An aspartate on a helix, one turn from a pair of isoleucines, marks this site on the general odorant-binding protein 19d-like from Staphylinoidea. The binder is a nanobody. All structures here are modeled, so read every effect on binding as a prediction rather than a measurement.

Target sequence: MHYFTFVYVLVIATLASVQAEDNKVSKEKLREAAMIIVNDCKEKEGASDEDIAALKEHKLPKSEKGLCMIQCLYNTIKIMKDGKFNKAGAIEVSSQALKGDEAKLTKMKEVMNECEKEIGETTGCQVAKLITECIAKHGKEFGITIPHMKSM

Starting nanobody: QVQLQESGGGLVQAGGSLRLSCAASGHTSSINIYGWFRQAPGKEREFVGAILWDFGITSYADSVKDRFTISRDNAKNTVYLEMNNLKPEDTAVYYCAAREFGSGSIYSSADYDYWGQGTQVTVSS

Folding the sequences together gives this model.
């Protein structure tokens, strides 16, 4: 399971949770909004086409600007705040992604507690890598299956 | 078809604040991206910021980040641009624009299909 797969699912879950209640948004519109957010972060952080290609290959970007793009995404969905891991936001996003599966949700909250301990007060774009790696490691333990992001 | 009408422009002193409104008559669920652009005399129209209507998610040009805020009022079909700490270089005609979702750029004026007539903002020293 590649790290990009978790980032994509978390973005989609966040978009589904914040949409207006009186206007149901199609799955196509959710995907399109996710792509707009990814492209916005690419432009803001100066990430390259190679950084995007790494995500399509289910890998973390190698460049610092590519990791800053991931931090931008995590700030947008509130998994990061003020350059740091935001456990409360991560739990909120996970609750939407795992809605209806209380056993997995309980385990994911434990994961977020462990990741908070591991990451601590570390700041900067590298925290996006630490978060992704920590969540991906424990994601395998919860059996979370996420479609590949083959086109953008 | 959506029709856009800006209001709230005017003259303001540097450091001041101004709130622009964009009324979107005929707003439909297919129109989901609203943008603010501005054009100073002798310059090309430039991106100021945008909002994804259904999600409330915003993006801003670097030159206005932390000073400008875009919001919307779903009940009034209206998008707002709150401009704080205004500078003389913010002087321009401000345009509201709208488009459907798609693969185009939120930063490119060419990718927006609906436009208002614009409202003048003048920031004096």
């Amino acid at each position: 399971m590649h790290y990009f797969t978790f980032v994509y699912v978390l973005v989609i879950a966040t978009l589904a949770s914040v949409q207006a209640e009186d206007n149901k948004v199609s799955k196509e519109k959710l995907r399109e909004a996710a792509m707009i957010i990814v492209n916005d972060c690419k432009e803001k952080e100066g990430a390259s086409d190679e950084d995007i290609a790494a995500l399509k290959e289910h890998k973390l970007p190698k460049s610092e600007k590519g990791l800053c793009m991931i931090q931008c995404l995590y700030n947008t969905i509130k998994i990061m705040k003020d350059g740091k891991f935001n456990k409360a936001g991560a739990i909120e996003v996970s609750s939407q992604a795992l809605k209806g599966d209380e056993a997995k949700l309980t385990k994911m909250k434990e994961v977020m507690n462990e990741c908070e301990k591991e990451i601590g007060e570390t700041t900067g774009c590298q925290v996006a890598k630490l978060i992704t790696e920590c969540i991906a490691k424990h994601g395998k333990e919860f059996g979370i299956t996420i479609p590949h992001m083959k086109s953008m | 078809q959506v029709q856009l009408q800006e209001s709230g422009g005017g003259l303001v002193q540097a450091g001041g604040s101004l709130r622009l409104s964009c009324a979107a008559s005929g707003h439909t669920s297919s129109i989901n991206i609203y943008g603010w652009f501005r054009q100073a005399p002798g310059k090309e129209r430039e991106f100021v910021g945008a909002i994804l209507w259904d999600f409330g998610i915003t993006s801003y040009a670097d030159s206005v980040k932390d000073r400008f805020t875009i919001s919307r009022d779903n009940a009034k079909n209206t998008v707002y641009l709150e401009m704080n700490n205004l500078k003389p270089e913010d002087t321009a005609v401000y345009y509201c624009a709208a488009r459907e979702f798609g693969s185009g750029s939120i930063y490119s004026s060419a990718d927006y299909d609906y436009w208002g007539q614009g409202t003048q903002v003048t920031v004096s020293s």

Numbering runs sequentially along each chain, without an antibody scheme. The aspartate is target D40, which initially hydrogen-bonds to binder S59 and Y107. Each candidate edits the baseline, the best binder so far.

How does S30Q, in CDR1, fare against the starting baseline?

It is predicted to fare about equally, so the baseline stays. Binder S30 has no steady hold on the target, and the candidate cannot be placed reliably, leaving the glutamine's role uncertain.

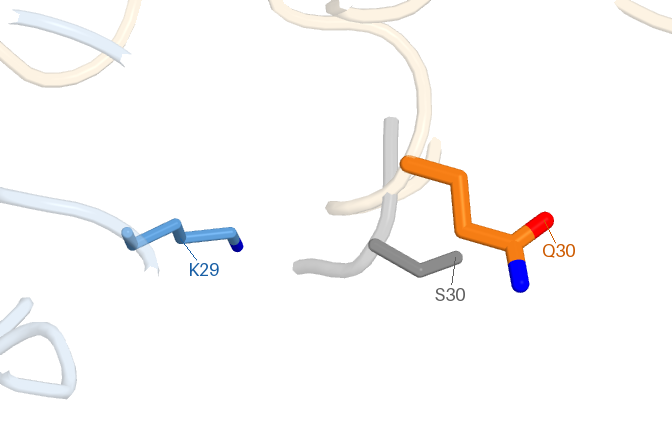
S30Q, with the old side chain gray, the new one orange and target K29 blue. Each close-up shows one of several predicted models, with close polar atoms joined by dashes; the text counts only contacts that most of the models share.

Would S105G, in CDR3, outcompete the baseline?

Yes, it is predicted to, and the edit is kept. Neither residue steadily touches the target, but hydrogen bonds appear from binder S59 to target K44 and from binder Y107 to the target's D40 backbone. Glycine's flexibility may let the loop settle better.

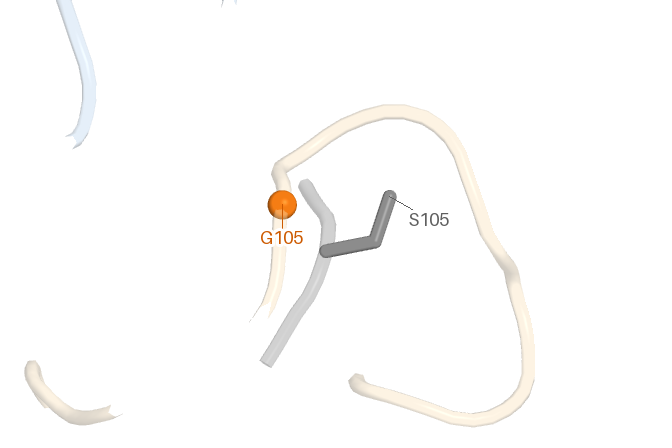
S105G, with no target residue near enough to draw.

How would I106M, in CDR3, change the interaction?

It is expected to strengthen it, and joins the baseline. Isoleucine rests against target D40; methionine also reaches target I36 and adds a backbone hydrogen bond to D40. Its longer, flexible side chain plausibly fits the helix better. Binder G104 gains a backbone bond to target N39 and binder L52 shifts from target A33 to I37, although the binder's Y107 side chain loses its bonds to D40.

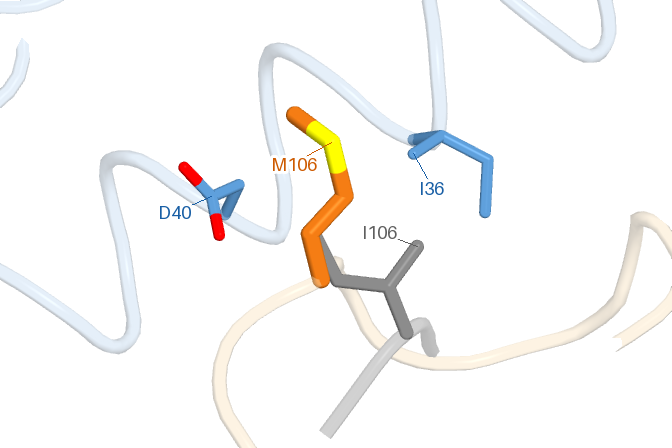
I106M beside target I36 and D40.

How does L52I, in CDR2, compare with the baseline?

It fares about equally in the models, and leucine stays. Both isomers lie against target I37, suggesting that either hydrophobic shape serves.

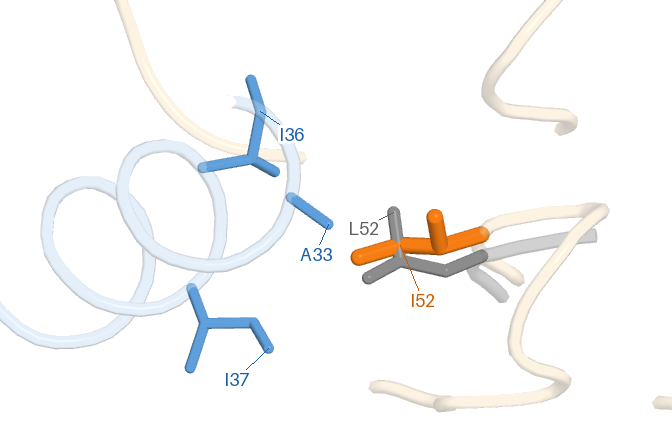
L52I beside target A33, I36 and I37.

Would S59Q in CDR2 with Y107D in CDR3 outcompete the baseline?

No, the pair is predicted to lose by a wide margin. Binder S59 and the Y107 backbone both hydrogen-bond to target D40 in the baseline, while the candidate has no dependable placement. An aspartate could be repelled by target D40 and E43, but the edits' effects cannot be separated.

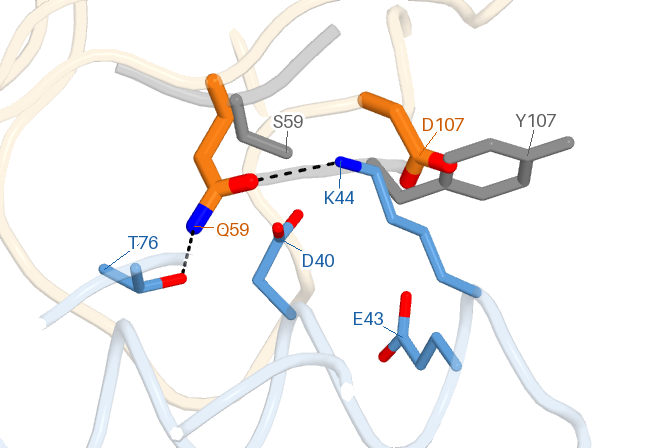
S59Q and Y107D beside target D40, E43, K44 and T76.

What would I33V in CDR1 with F55T in CDR2 do to the interaction?

They would greatly weaken predicted binding. Valine preserves the contact with target I36. Binder F55, however, nestles among target L15, V18, Q19, V25, L30 and A33, whereas threonine only grazes V18, L30 and A33. Emptying this largely hydrophobic patch seems the likelier cause, though neither edit is tested alone.

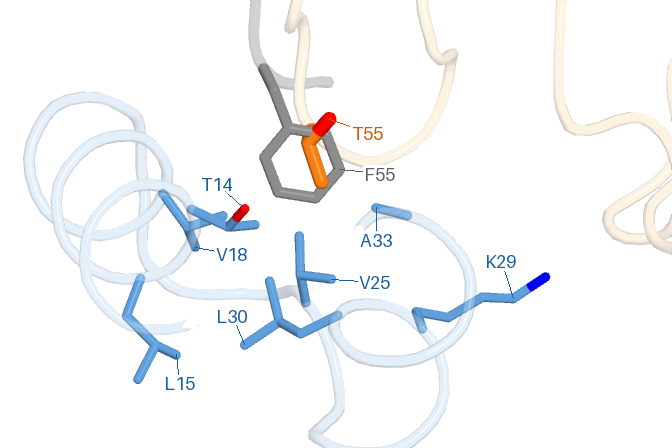
F55T among target L15, V18, V25, L30 and A33.

How does S29P, in CDR1, fare against the baseline?

Its computed binding is about equal, and serine stays. The hydrogen bond to target K29 uses the binder's backbone and survives with proline, which may explain the tolerance.

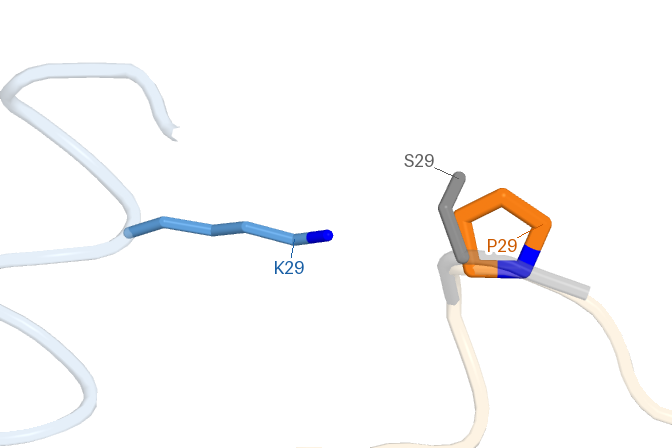
S29P beside target K29.

Would Y107R with S108R, both in CDR3, outcompete the baseline?

Yes, the models favor this candidate, and both edits carry forward. Where tyrosine offers a backbone bond, R107 forms a salt bridge with target D40 and lies against target K44, despite their like charges. R108 turns a faint contact with target E43 into packing and a salt bridge. Binder framework residue D62 also pairs with K44. Matching the helix's acidic residues probably helps, though each arginine's share is unknown.

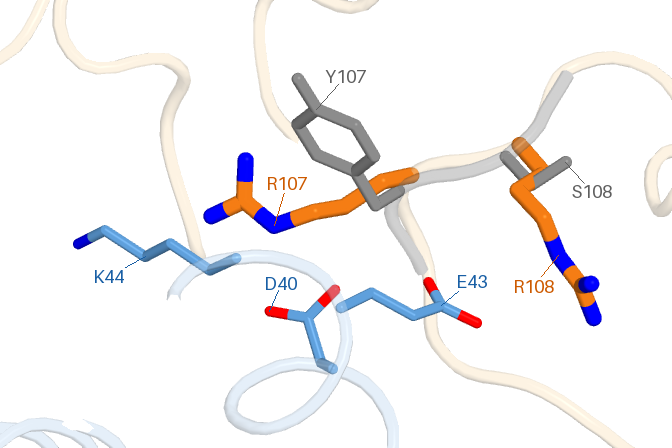
Y107R and S108R beside target D40, E43 and K44.

How would L52R with S59G, both in CDR2, change the interaction?

They are expected to weaken it severely. The edits remove a leucine touching target I37 and a hydroxyl bonded to target D40. Charge may be unwelcome beside I37, but without a trustworthy pose, the cause remains open.

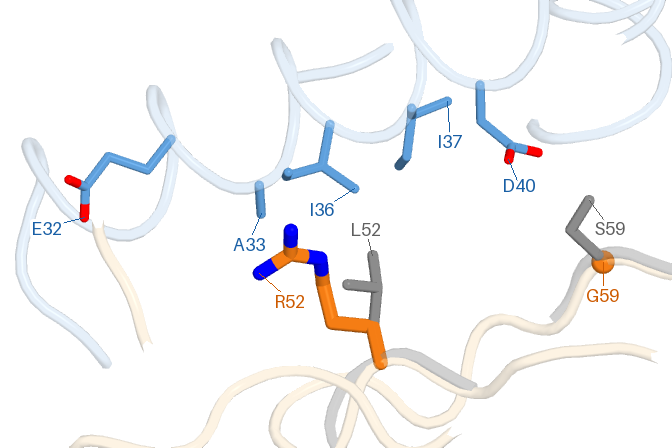
L52R and S59G, overlaid on the baseline pose, beside target E32, A33, I36, I37 and D40.

How does the CDR3 double reversion, M106I with R108S, compare with the baseline?

It is predicted to fare worse. Isoleucine still touches target D40 but gives up the backbone bond and the contact with target I36, while serine loses the salt bridge to target E43. This agrees with methionine's earlier benefit, without isolating the value of R108.

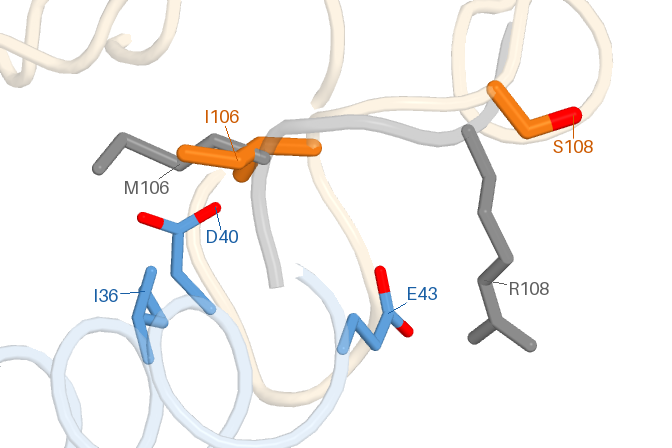
M106I and R108S beside target I36, D40 and E43.

Would D54S, in CDR2, outcompete the baseline?

Plausibly not; the models look evenly matched, and aspartate stays. Binder D54 contacts target V25 and forms a salt bridge with K29, while serine merely brushes target Q19, A20, N23 and V25. That bridge therefore appears dispensable.

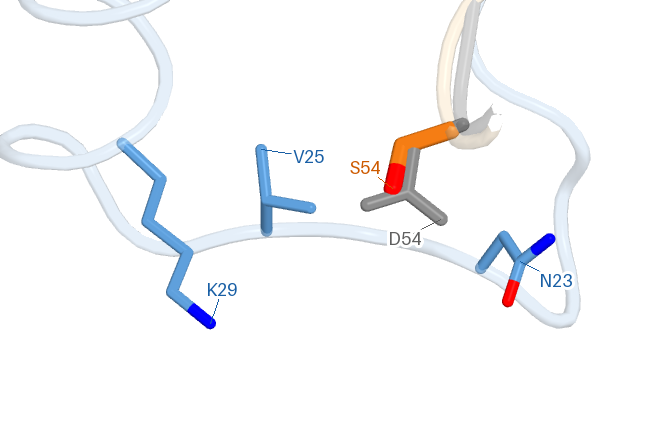
D54S beside target N23, V25 and K29.

What would D54N in CDR2 with R107K in CDR3 do to the interaction?

They would weaken modeled binding. Asparagine stays against target V25 but trades the K29 salt bridge for a hydrogen bond to the target's N23 backbone. Lysine only skims target D40 and E43, without arginine's salt bridge, and binder S29 loses its bond to K29. Either edit could contribute.

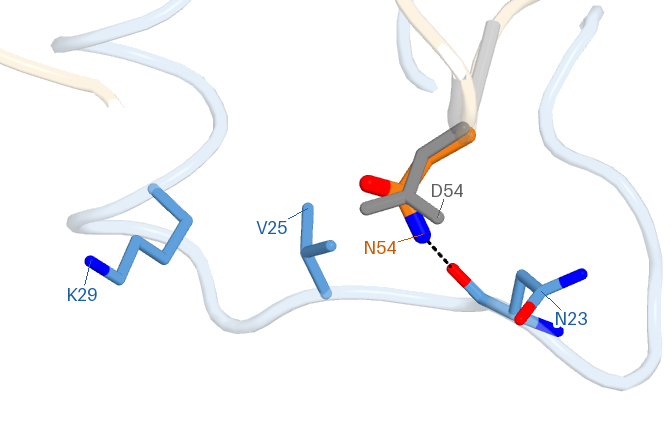
D54N beside target N23, V25 and K29.

How does R107K alone fare against the baseline?

It is also predicted to fare worse, so it could account for the previous result. Lysine keeps the charge but loses the bridge to target D40, making only glancing contacts. Binder D62 also loses its bridge to target K44. Arginine's reach and broad guanidinium group seem to matter beyond charge alone.

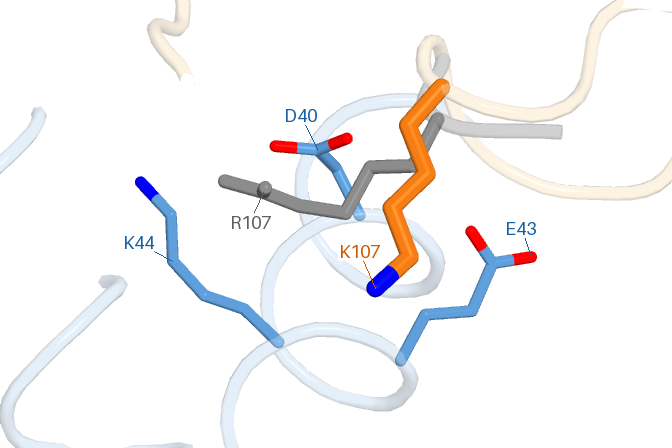
R107K beside target D40, E43 and K44.

Would L52N, in CDR2, beat the baseline for the target?

No, it is expected to lose heavily. Asparagine gives up leucine's packing against target I37 and scarcely meets target A33 and I36, while binder F55 loses target V18. Since isoleucine is tolerated and asparagine is roughly similar in size, polarity is the likely problem.

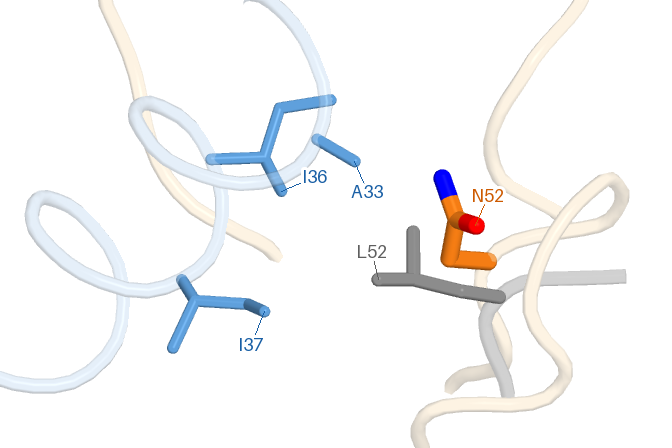
L52N beside target A33, I36 and I37.

How would F55Q in CDR2 with G105A in CDR3 change the interaction?

They would sharply weaken it in the models. Glutamine retains only target L15 and V18 from the ring's partners. Alanine makes a faint contact with target E43, where the baseline's glycine has a backbone hydrogen bond. The salt bridges to target K29 and K44 also disappear. Both edits may be costly.

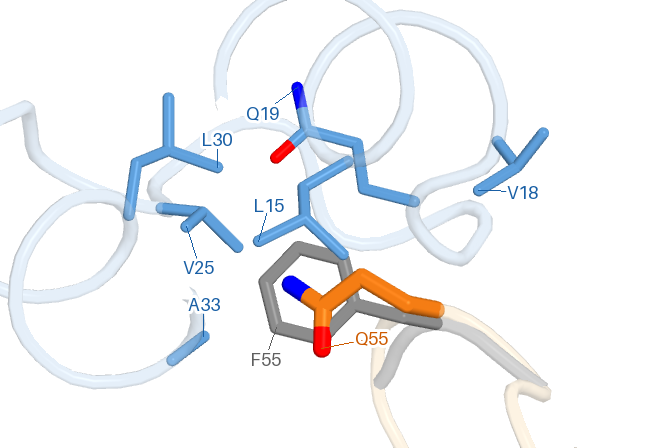
F55Q among target L15, V18, Q19, V25, L30 and A33.

How does S59Y, in CDR2, compare with the baseline?

Its predicted binding is far worse. Serine's hydrogen bond to target D40 gives way to marginal contacts with target I37, D40 and T76. Binder I57 and M106 lose their packing on target I37 and I36, respectively, suggesting that the bulky ring crowds the interface.

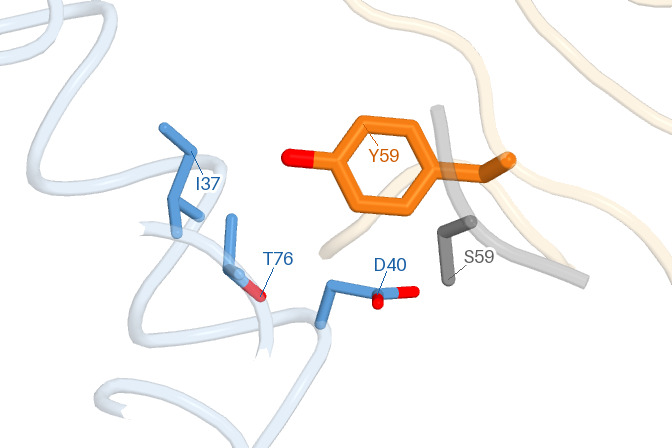
S59Y beside target I37, D40 and T76.

Would D54T in CDR2 with G105P in CDR3 outcompete the baseline?

No, the pair is predicted to lose. Threonine drops the salt bridge to target K29. Proline rests against target N39, D40 and E43 but lacks glycine's backbone bond to E43. Given the tolerance for D54S, proline's rigidity is a reasonable but unproven suspect.

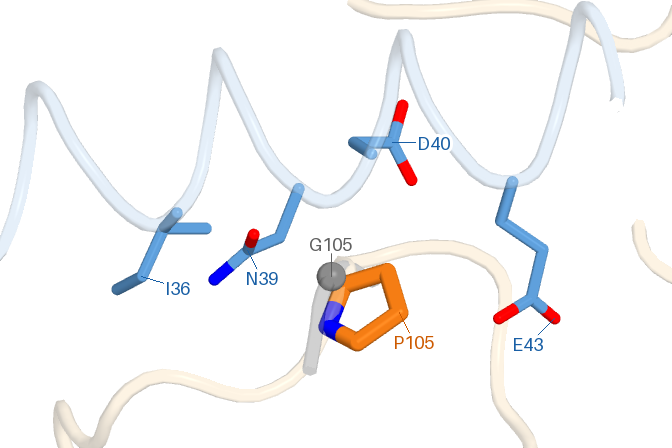
G105P beside target I36, N39, D40 and E43.

The best design overall carries S105G, I106M, Y107R and S108R. It is predicted to bind far better than the start, with a confidently modeled interface.

Final nanobody: QVQLQESGGGLVQAGGSLRLSCAASGHTSSINIYGWFRQAPGKEREFVGAILWDFGITSYADSVKDRFTISRDNAKNTVYLEMNNLKPEDTAVYYCAAREFGSGGMRRSADYDYWGQGTQVTVSS

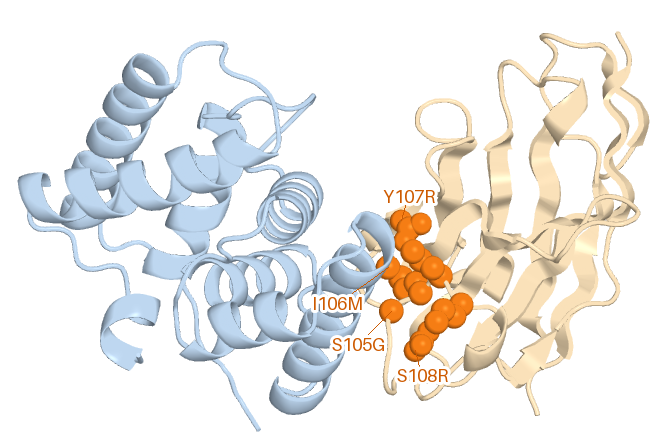
The final complex, with the target pale blue, the binder pale orange and side chains that differ from the start as orange spheres.

The predictions favor a binder that covers the target's hydrophobic surface and complements the charges farther along the helix. The cover comes from the binder's aromatic F55 in the patch around target V18 and L30, leucine or isoleucine at binder position 52 against target I37, and binder M106, alongside I33 and F101, against target I36. At the charged end, they favor a small hydrogen-bonding serine at binder position 59, glycine at 105 and arginine at 107 facing target D40, probably helped by binder R108 facing target E43.

Binder positions 29, 54 and, less certainly, 30 tolerate the single edits tried. The models argue against a polar residue at 52, bulk at 59 and lysine at 107. On evidence from paired edits only, they also discourage replacing F55 with a polar side chain or placing an acid at 107.